Client: What surface does this minibinder cover on its target, a SiaC family regulatory phosphoprotein domain-containing protein from Bacteroidota?

The target: MELVNLEGTKKTPDVTLDPTGKIKLGGRSIPEDASKFFNAILAWVVEYASSPKDSTRVDIALEYFNSGSAKYVMQILRELSEIKQNGKELIVNWYYEEGDDDILERGEYYASILNLDINFIETE

The starting binder: HLTPRQKILLKMRQIYRIQIKELLKLHQKFRENGELTPEIFQEFVDMIEDLFNKLQEPKEEMQ

The two are predicted to dock like this:
Amino acid sequence: MELVNLEGTKKTPDVTLDPTGKIKLGGRSIPEDASKFFNAILAWVVEYASSPKDSTRVDIALEYFNSGSAKYVMQILRELSEIKQNGKELIVNWYYEEGDDDILERGEYYASILNLDINFIETE
Amino acid sequence: HLTPRQKILLKMRQIYRIQIKELLKLHQKFRENGELTPEIFQEFVDMIEDLFNKLQEPKEEMQ
Repeated sequence: MELVNLEGTKKTPDVTLDPTGKIKLGGRSIPEDASKFFNAILAWVVEYASSPKDSTRVDIALEYFNSGSAKYVMQILRELSEIKQNGKELIVNWYYEEGDDDILERGEYYASILNLDINFIETE
Repeated sequence: HLTPRQKILLKMRQIYRIQIKELLKLHQKFRENGELTPEIFQEFVDMIEDLFNKLQEPKEEMQ
């Protein structure tokens, strides 16, 4: 599998997809066509999760994301949740700024609907 | 400093947050009872996402 690093833009997140077991989304995600941006990322995640490393770390540090992106974030987390169900370590960190109840509550929703343990980490 | 419109909008946001929480409770009951089909799961997702969109409508990143 190939290492993927995407630099964030004003409308798209910075992305790390590391086949050694590191997945990271950061910044802002407001693409006009979420499927065009996220389909390759989701495909990478599906392939990684089919034969994952012993430990996988996922860092979600999105400052804002639109409804189109929200569908893909949930699907990415859903696919990654299979890692834990198959007996491999999965660590999911969800970062939110102090007072940003909307981002925090979005992460809590994903944890609940997917039955997934998520570490909520407050930043300034 | 809140205008009357802002006071109403804050109440509406509270209502949407409550509805999200109640839908999540109901989802958990469906899951615990073994009643959570893929179709019912997707209905929960669709309903909750619609409520999150209502929370986001007053917030625009671009002017």

Consultant: Mostly one target helix, running from charged Asp102, Glu105 and Arg106 to Tyr109, Ser112 and Ile113, plus a neighbouring helix and nearby loops. The binder lays two helices across it. Residues we number up to 63 are the binder's; higher ones are the target's. All structures and outcomes here come from computation, not experiment.

Client: For binding, is Glu49→Asp/Gln56→Lys an upgrade or a downgrade?

Consultant: A predicted downgrade. On the binder's second helix, the shorter Asp49 keeps a hydrogen bond to target Tyr109 but loses the salt bridge to Arg106. Lys56 rests against Tyr64, giving up glutamine's hydrogen bond to the Phe65 backbone. The starting design remains the running best.

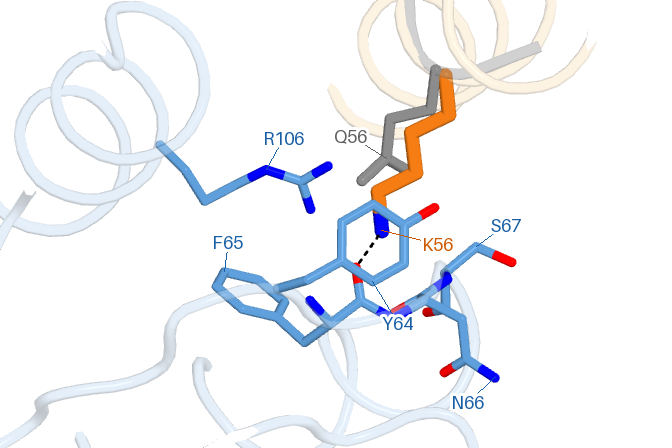
Gln56→Lys near target Tyr64 and Phe65, with the old side chain gray, the new one orange and target residues blue. Dashes in these pictures mark polar contacts in a single prediction; some don't hold up in repeat predictions, and the text doesn't count them.

Client: Does Arg17→Lys/Phe52→Tyr/Gln56→His weaken or strengthen binding?

Consultant: It weakens predicted binding. Lys17, on the first helix, keeps both salt bridges to target Asp102 and Glu105. However, Tyr52 loses phenylalanine's contact with Glu105, and His56 only grazes Arg106 instead of bonding to the Phe65 backbone. Either loss could matter.

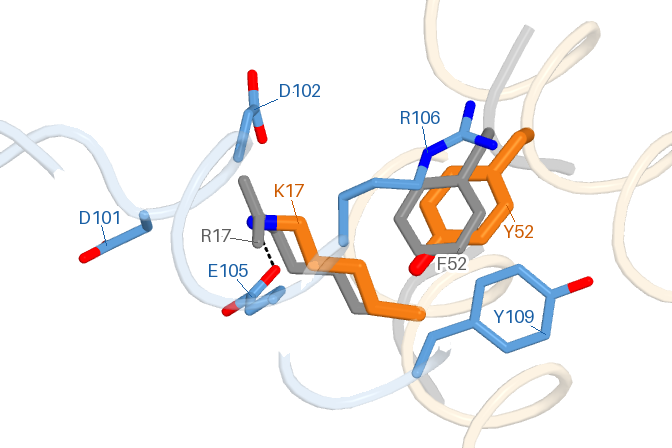
Arg17→Lys and Phe52→Tyr beside target Asp102, Glu105, Arg106 and Tyr109.

Client: Would ordering Ile8→Glu/Glu49→Asp give me a better binder?

Consultant: Yes, a better one is predicted, and it becomes the running best. Position 8 has no lasting target contact either way, and Asp49 again keeps the Tyr109 bond while losing the Arg106 bridge, so contacts don't explain the gain. It does suggest Lys56 is the first mutant's liability.

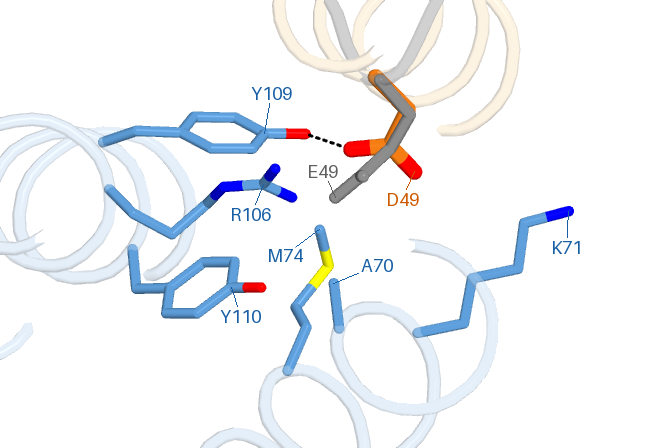
Glu49→Asp among target Met74, Arg106 and Tyr109.

Client: Say what Val45→Ala/Asn53→Trp does to the interaction.

Consultant: It greatly loosens the modelled interaction. Ala45 still touches target Met74 and adds a backbone hydrogen bond to Tyr109, but offers less hydrophobic surface. Bulky Trp53 merely brushes Ser67, as asparagine does, and Gln56 loses its Phe65 bond. Together the size changes may unsettle the second helix.

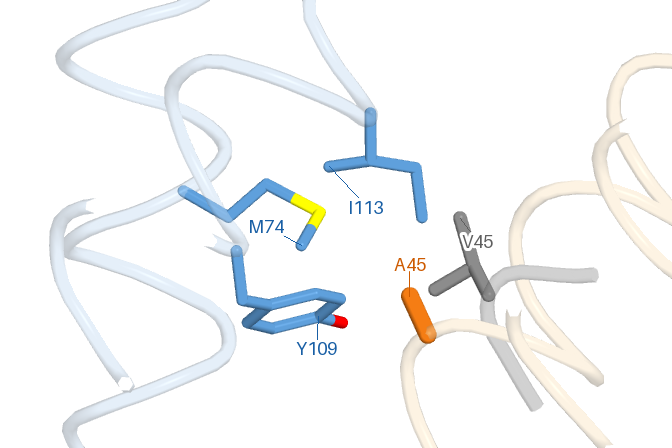
Val45→Ala with target Met74, Tyr109 and Ile113.

Client: Tell me if Leu24→Met/Ile48→Arg compromises binding.

Consultant: Yes, predicted binding is severely compromised, and the mutant cannot be placed reliably. In the running best, both positions lie against target Tyr109, with Leu24 also covering Ser112 and Ile113. Burying arginine's charge there is plausibly costly, though methionine may contribute.

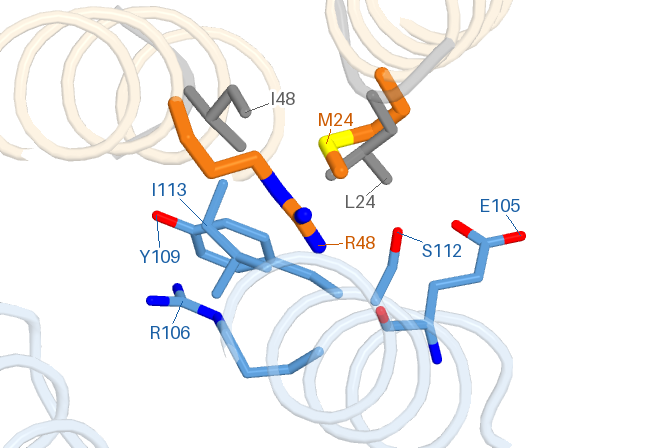
Leu24→Met/Ile48→Arg overlaid on the earlier design's pose, near target Tyr109, Ser112 and Ile113.

Client: Is Arg17→His/Phe52→Val an upgrade or a downgrade?

Consultant: A large computed downgrade. His17 makes a hydrogen bond to target Glu105 in place of arginine's salt bridges. Val52 still meets Arg106 and Tyr109 but no longer Glu105, so both side chains seem short of reach. Despite a new Asn53 bond to Arg106, Leu24 leaves Ile113 and Gln56 loses its Phe65 bond.

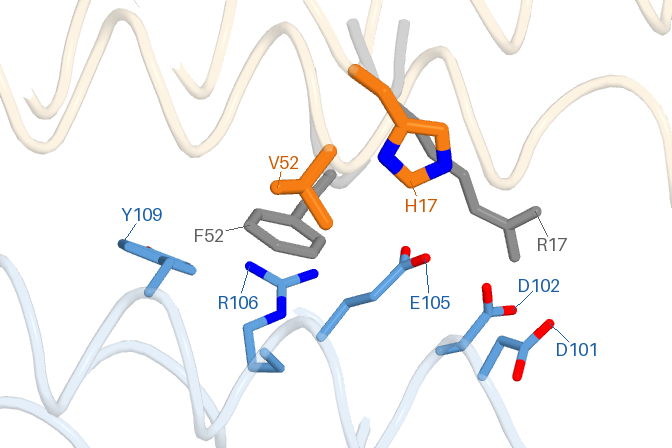
Arg17→His/Phe52→Val facing target Asp102, Glu105, Arg106 and Tyr109.

Client: Does Arg13→Lys/Arg17→Asn/Phe52→Asn weaken or strengthen binding?

Consultant: It sharply weakens predicted binding, leaving no trustworthy arrangement to inspect. The original arginines pair with the target's acidic patch, and Phe52 spans Glu105, Arg106 and Tyr109. Small, neutral asparagines probably replace neither Arg17's charge nor that ring's broad surface.

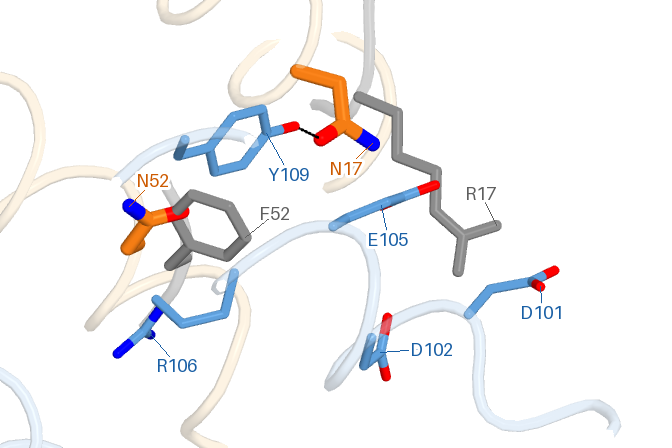
Arg17→Asn and Phe52→Asn with target Asp102, Glu105, Arg106 and Tyr109.

Client: Would Phe41→Glu/Asp49→Glu give me a better binder than I have now?

Consultant: No, an equivalent one is expected, so the running best stands. Glu41 exchanges phenylalanine's packing against target Arg78 and Ile113 for a salt bridge with Arg78. Glu49 regains the Arg106 bridge, while Leu24 loses Ser112. Charged groups must shed water to pair, so extra bridges need not pay.

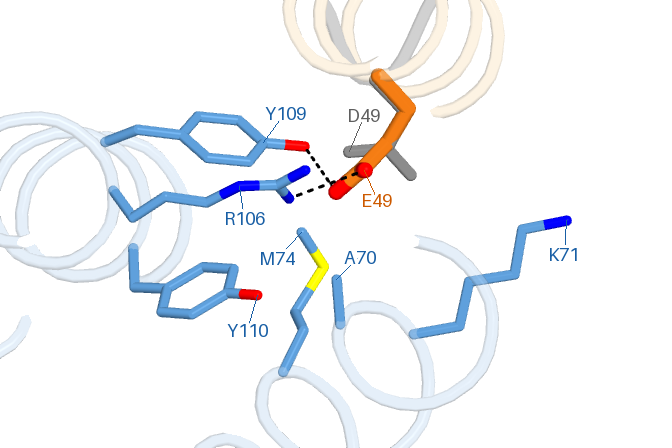
Asp49→Glu near target Met74, Arg106 and Tyr109.

Client: What does Arg31→Lys/Phe41→Leu do to the interaction?

Consultant: It loosens it, by prediction. Lys31 hydrogen-bonds to target Asn115 rather than the Ser112 backbone, Leu41 keeps Ile113 but loses Arg78, and Leu24 slips off Ser112. Even conservative replacements appear to thin the coverage at this end.

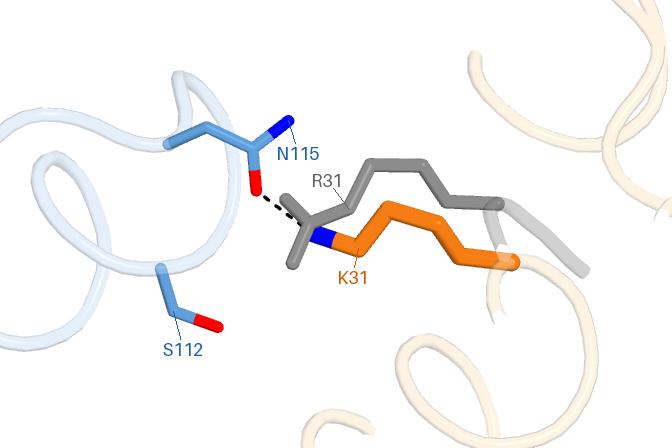
Arg31→Lys beside target Ser112 and Asn115.

Client: Tell me if Arg17→Lys/Phe41→Ile/Ile48→Val compromises binding.

Consultant: Yes, modelled binding suffers badly. Lys17 retains the salt bridges but not the packing against target Glu105. Ile41 loses phenylalanine's contacts, the smaller Val48 still touches Tyr109, and Leu24 leaves Ser112 and Ile113. With the charge pairs intact, lost packing is the likelier cause.

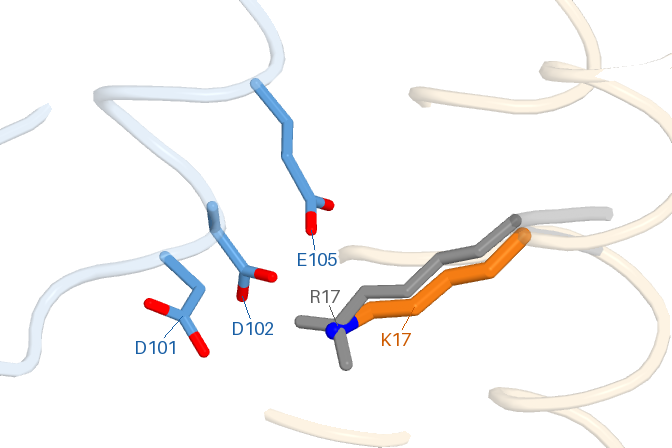
Arg17→Lys opposite target Asp101, Asp102 and Glu105.

Client: Is Arg17→Asn/Lys59→Ala an upgrade or a downgrade?

Consultant: A steep predicted downgrade. Asn17 scarcely reaches target Glu105, and Ala59 cannot pair with Asp102, so both positions lose their salt bridges. Arg31 gains a bond to Asn115, but the acidic patch seems to need its positive partners.

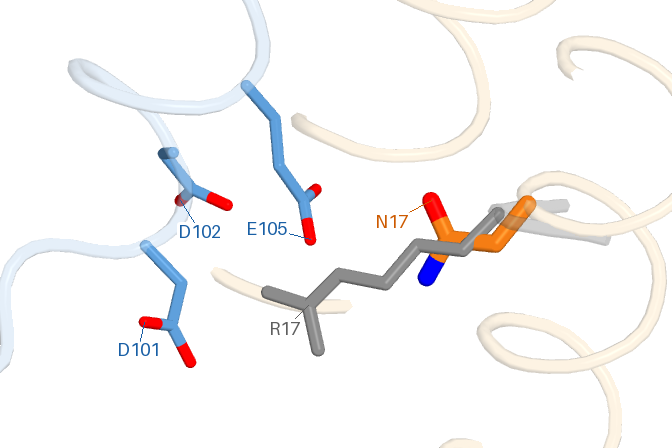
Arg17→Asn with target Asp101, Asp102 and Glu105.

Client: Does Arg17→Tyr/Arg31→Glu weaken or strengthen binding?

Consultant: Neither; computed binding is steady, and the running best stays. Tyr17 hydrogen-bonds to target Asp102 and lies against Glu105, while binder Lys21 picks up a salt bridge to Glu105, perhaps compensating for arginine's charge. Glu31 bonds to Asn115 instead of the Ser112 backbone.

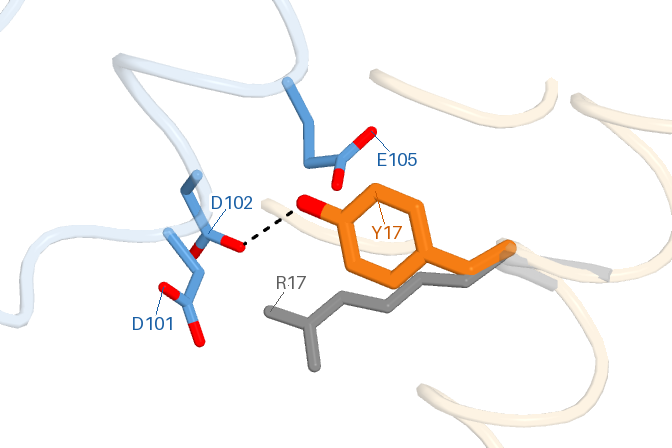
Arg17→Tyr near target Asp101, Asp102 and Glu105.

Client: Would ordering Phe41→Gln/Leu55→Met give me a better binder?

Consultant: Yes, by prediction, and both replacements join the running best. Gln41 trades the ring's packing for a hydrogen bond to the target's Ile113 backbone, a natural partner for an amide. Met55 lightly touches Asp102 and Glu105, where leucine has no regular contact. Val45 gains Ile113 as Leu24 loses it and Ser112. Neither replacement can take sole credit.

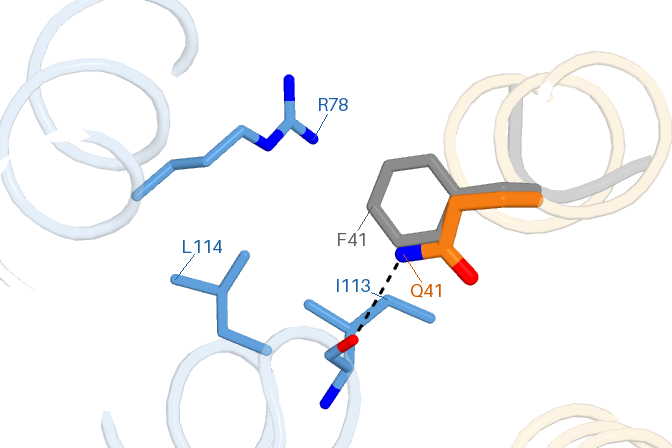
Phe41→Gln beside target Arg78, Ile113 and Leu114.

Client: Say what Ile18→Thr/Lys25→Ala does to the interaction.

Consultant: Nothing notable; the modelled interaction holds. Neither first-helix position engages the target consistently, before or after, and the replacements are not kept.

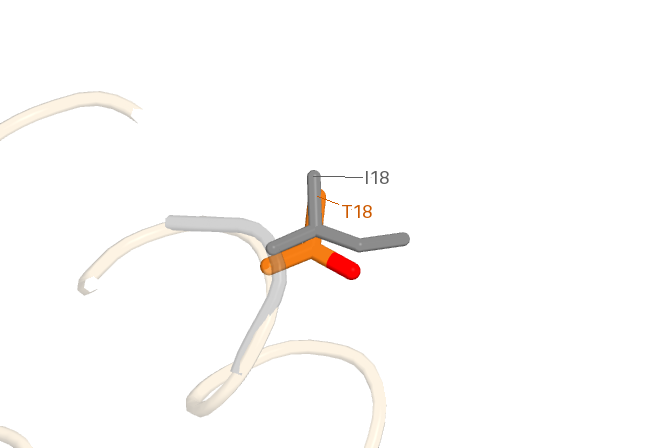
Ile18→Thr, with no target residue close enough to draw.

Client: Does Arg13→Phe/Leu24→Ala/Phe44→Tyr compromise binding?

Consultant: Yes, heavily in the prediction, with no dependable placement on the target. Phenylalanine cannot reproduce Arg13's salt bridge to Asp102, and alanine probably falls short of Leu24's contact with Tyr109. Tyr44 adds a hydroxyl to a ring that only skims Ile113. Their effects cannot be separated.

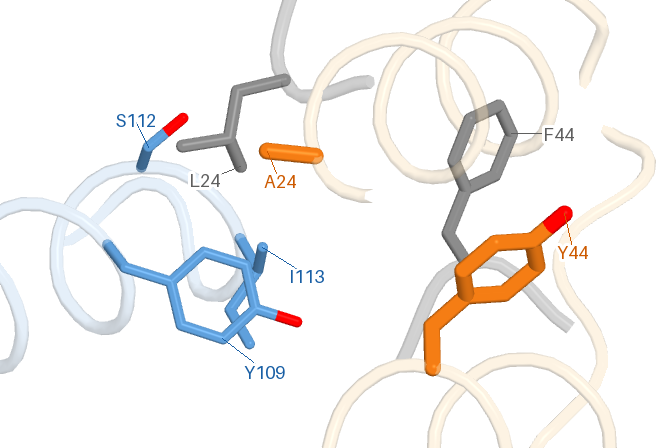
Leu24→Ala and Phe44→Tyr with target Tyr109, Ser112 and Ile113.

Client: Is Gln14→Glu/Lys29→Gln an upgrade or a downgrade?

Consultant: Neither; a predicted sideways move, not carried forward. The first helix becomes more negative, but at positions without persistent target contacts in either version.

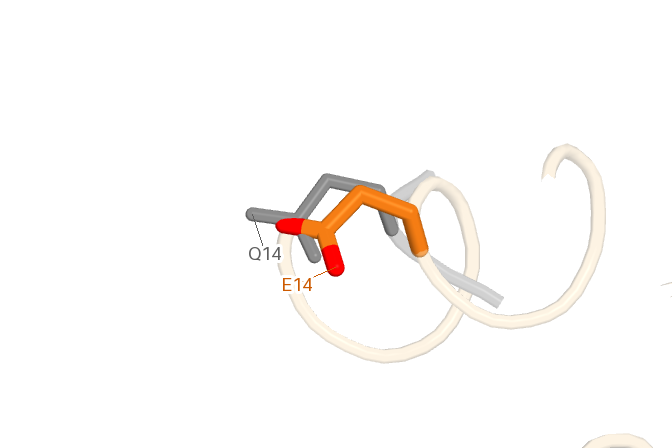
Gln14→Glu, with no target residue within drawing range.

Client: Does Ile18→Thr/Phe30→Tyr/Pro58→Ala weaken or strengthen binding?

Consultant: It strengthens predicted binding and becomes the running best. None of these residues, old or new, holds a target contact, so the cause is unclear. Proline disrupts helices, and Ala58 might steady the stretch carrying Gln56 and Lys59, but no mutant isolates it.

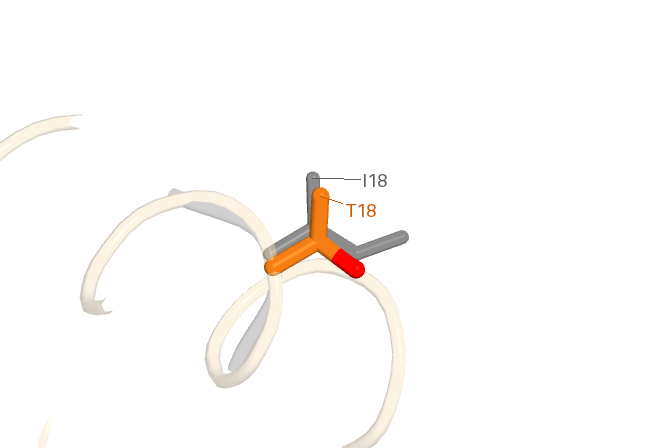
Ile18→Thr on the binder, with no target residue near enough to show.

Client: Would Gln41→Phe/Asn53→Ala/Gln56→Lys give me a better binder?

Consultant: No, a worse one is expected. Phe41 recovers its packing against target Arg78 and Ile113, but positions 41 and 31 both lose hydrogen bonds to the Ile113 backbone. Ala53 drops a faint Ser67 contact. Gln56 now both bonds to and rests against Tyr64, whereas Lys56 keeps only the bond. Restored Leu24 packing and an Asp49 bridge to Arg106 apparently fail to compensate.

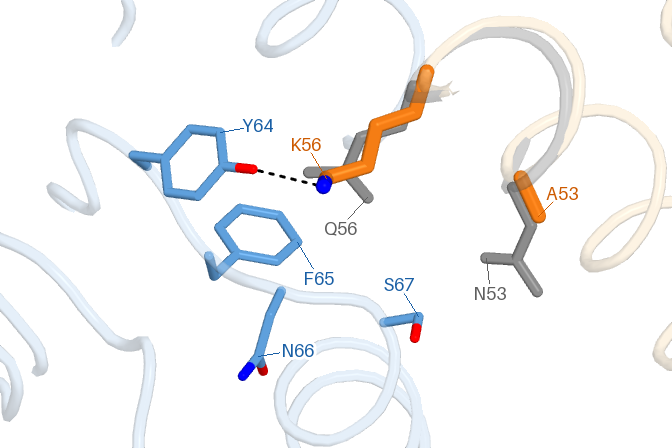
Gln56→Lys and Asn53→Ala along target Tyr64, Phe65, Asn66 and Ser67.

Client: Which design is best overall?

Consultant: The one carrying Ile8→Glu/Ile18→Thr/Phe30→Tyr/Phe41→Gln/Glu49→Asp/Leu55→Met/Pro58→Ala. Its predicted binding is far better than the start's, with a confidently modelled interface in which binder Glu60 also hydrogen-bonds to target Tyr64.

Its sequence: HLTPRQKELLKMRQIYRTQIKELLKLHQKYRENGELTPEIQQEFVDMIDDLFNKMQEAKEEMQ

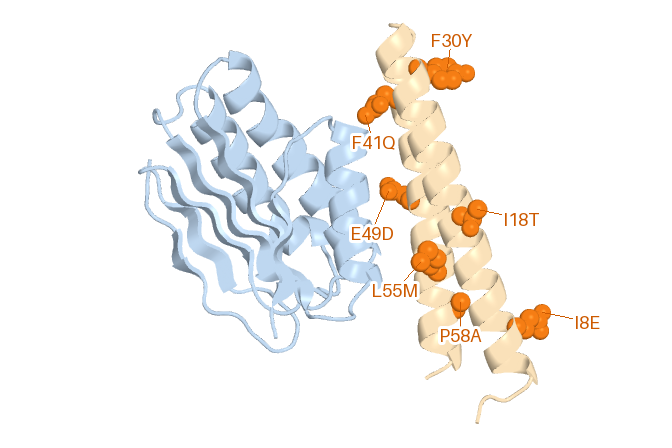
The whole final complex, with the target pale blue, the binder pale orange and side chains that differ from the start as orange spheres.

Client: So what does this target want from a binder?

Consultant: The predictions favor positive side chains, Arg13, Arg17 and Lys59, around target Asp102 and Glu105, although Tyr17 is tolerated in a mutant where Lys21 steps in. They favor a hydrophobic centre, with Leu24, Ile48 and Phe52 around Tyr109, and Val45 against Met74 and Ile113. Around that, they favor hydrogen bonds: Arg31 and Gln41 to the backbone near Ile113, Asp49 to Tyr109, and Gln56 to Tyr64.

Since replacements come in groups, each position's role is an inference. Still, the predictions argue against shrinking or charging the hydrophobic centre, stripping the acidic patch of partners, or putting lysine or histidine at position 56.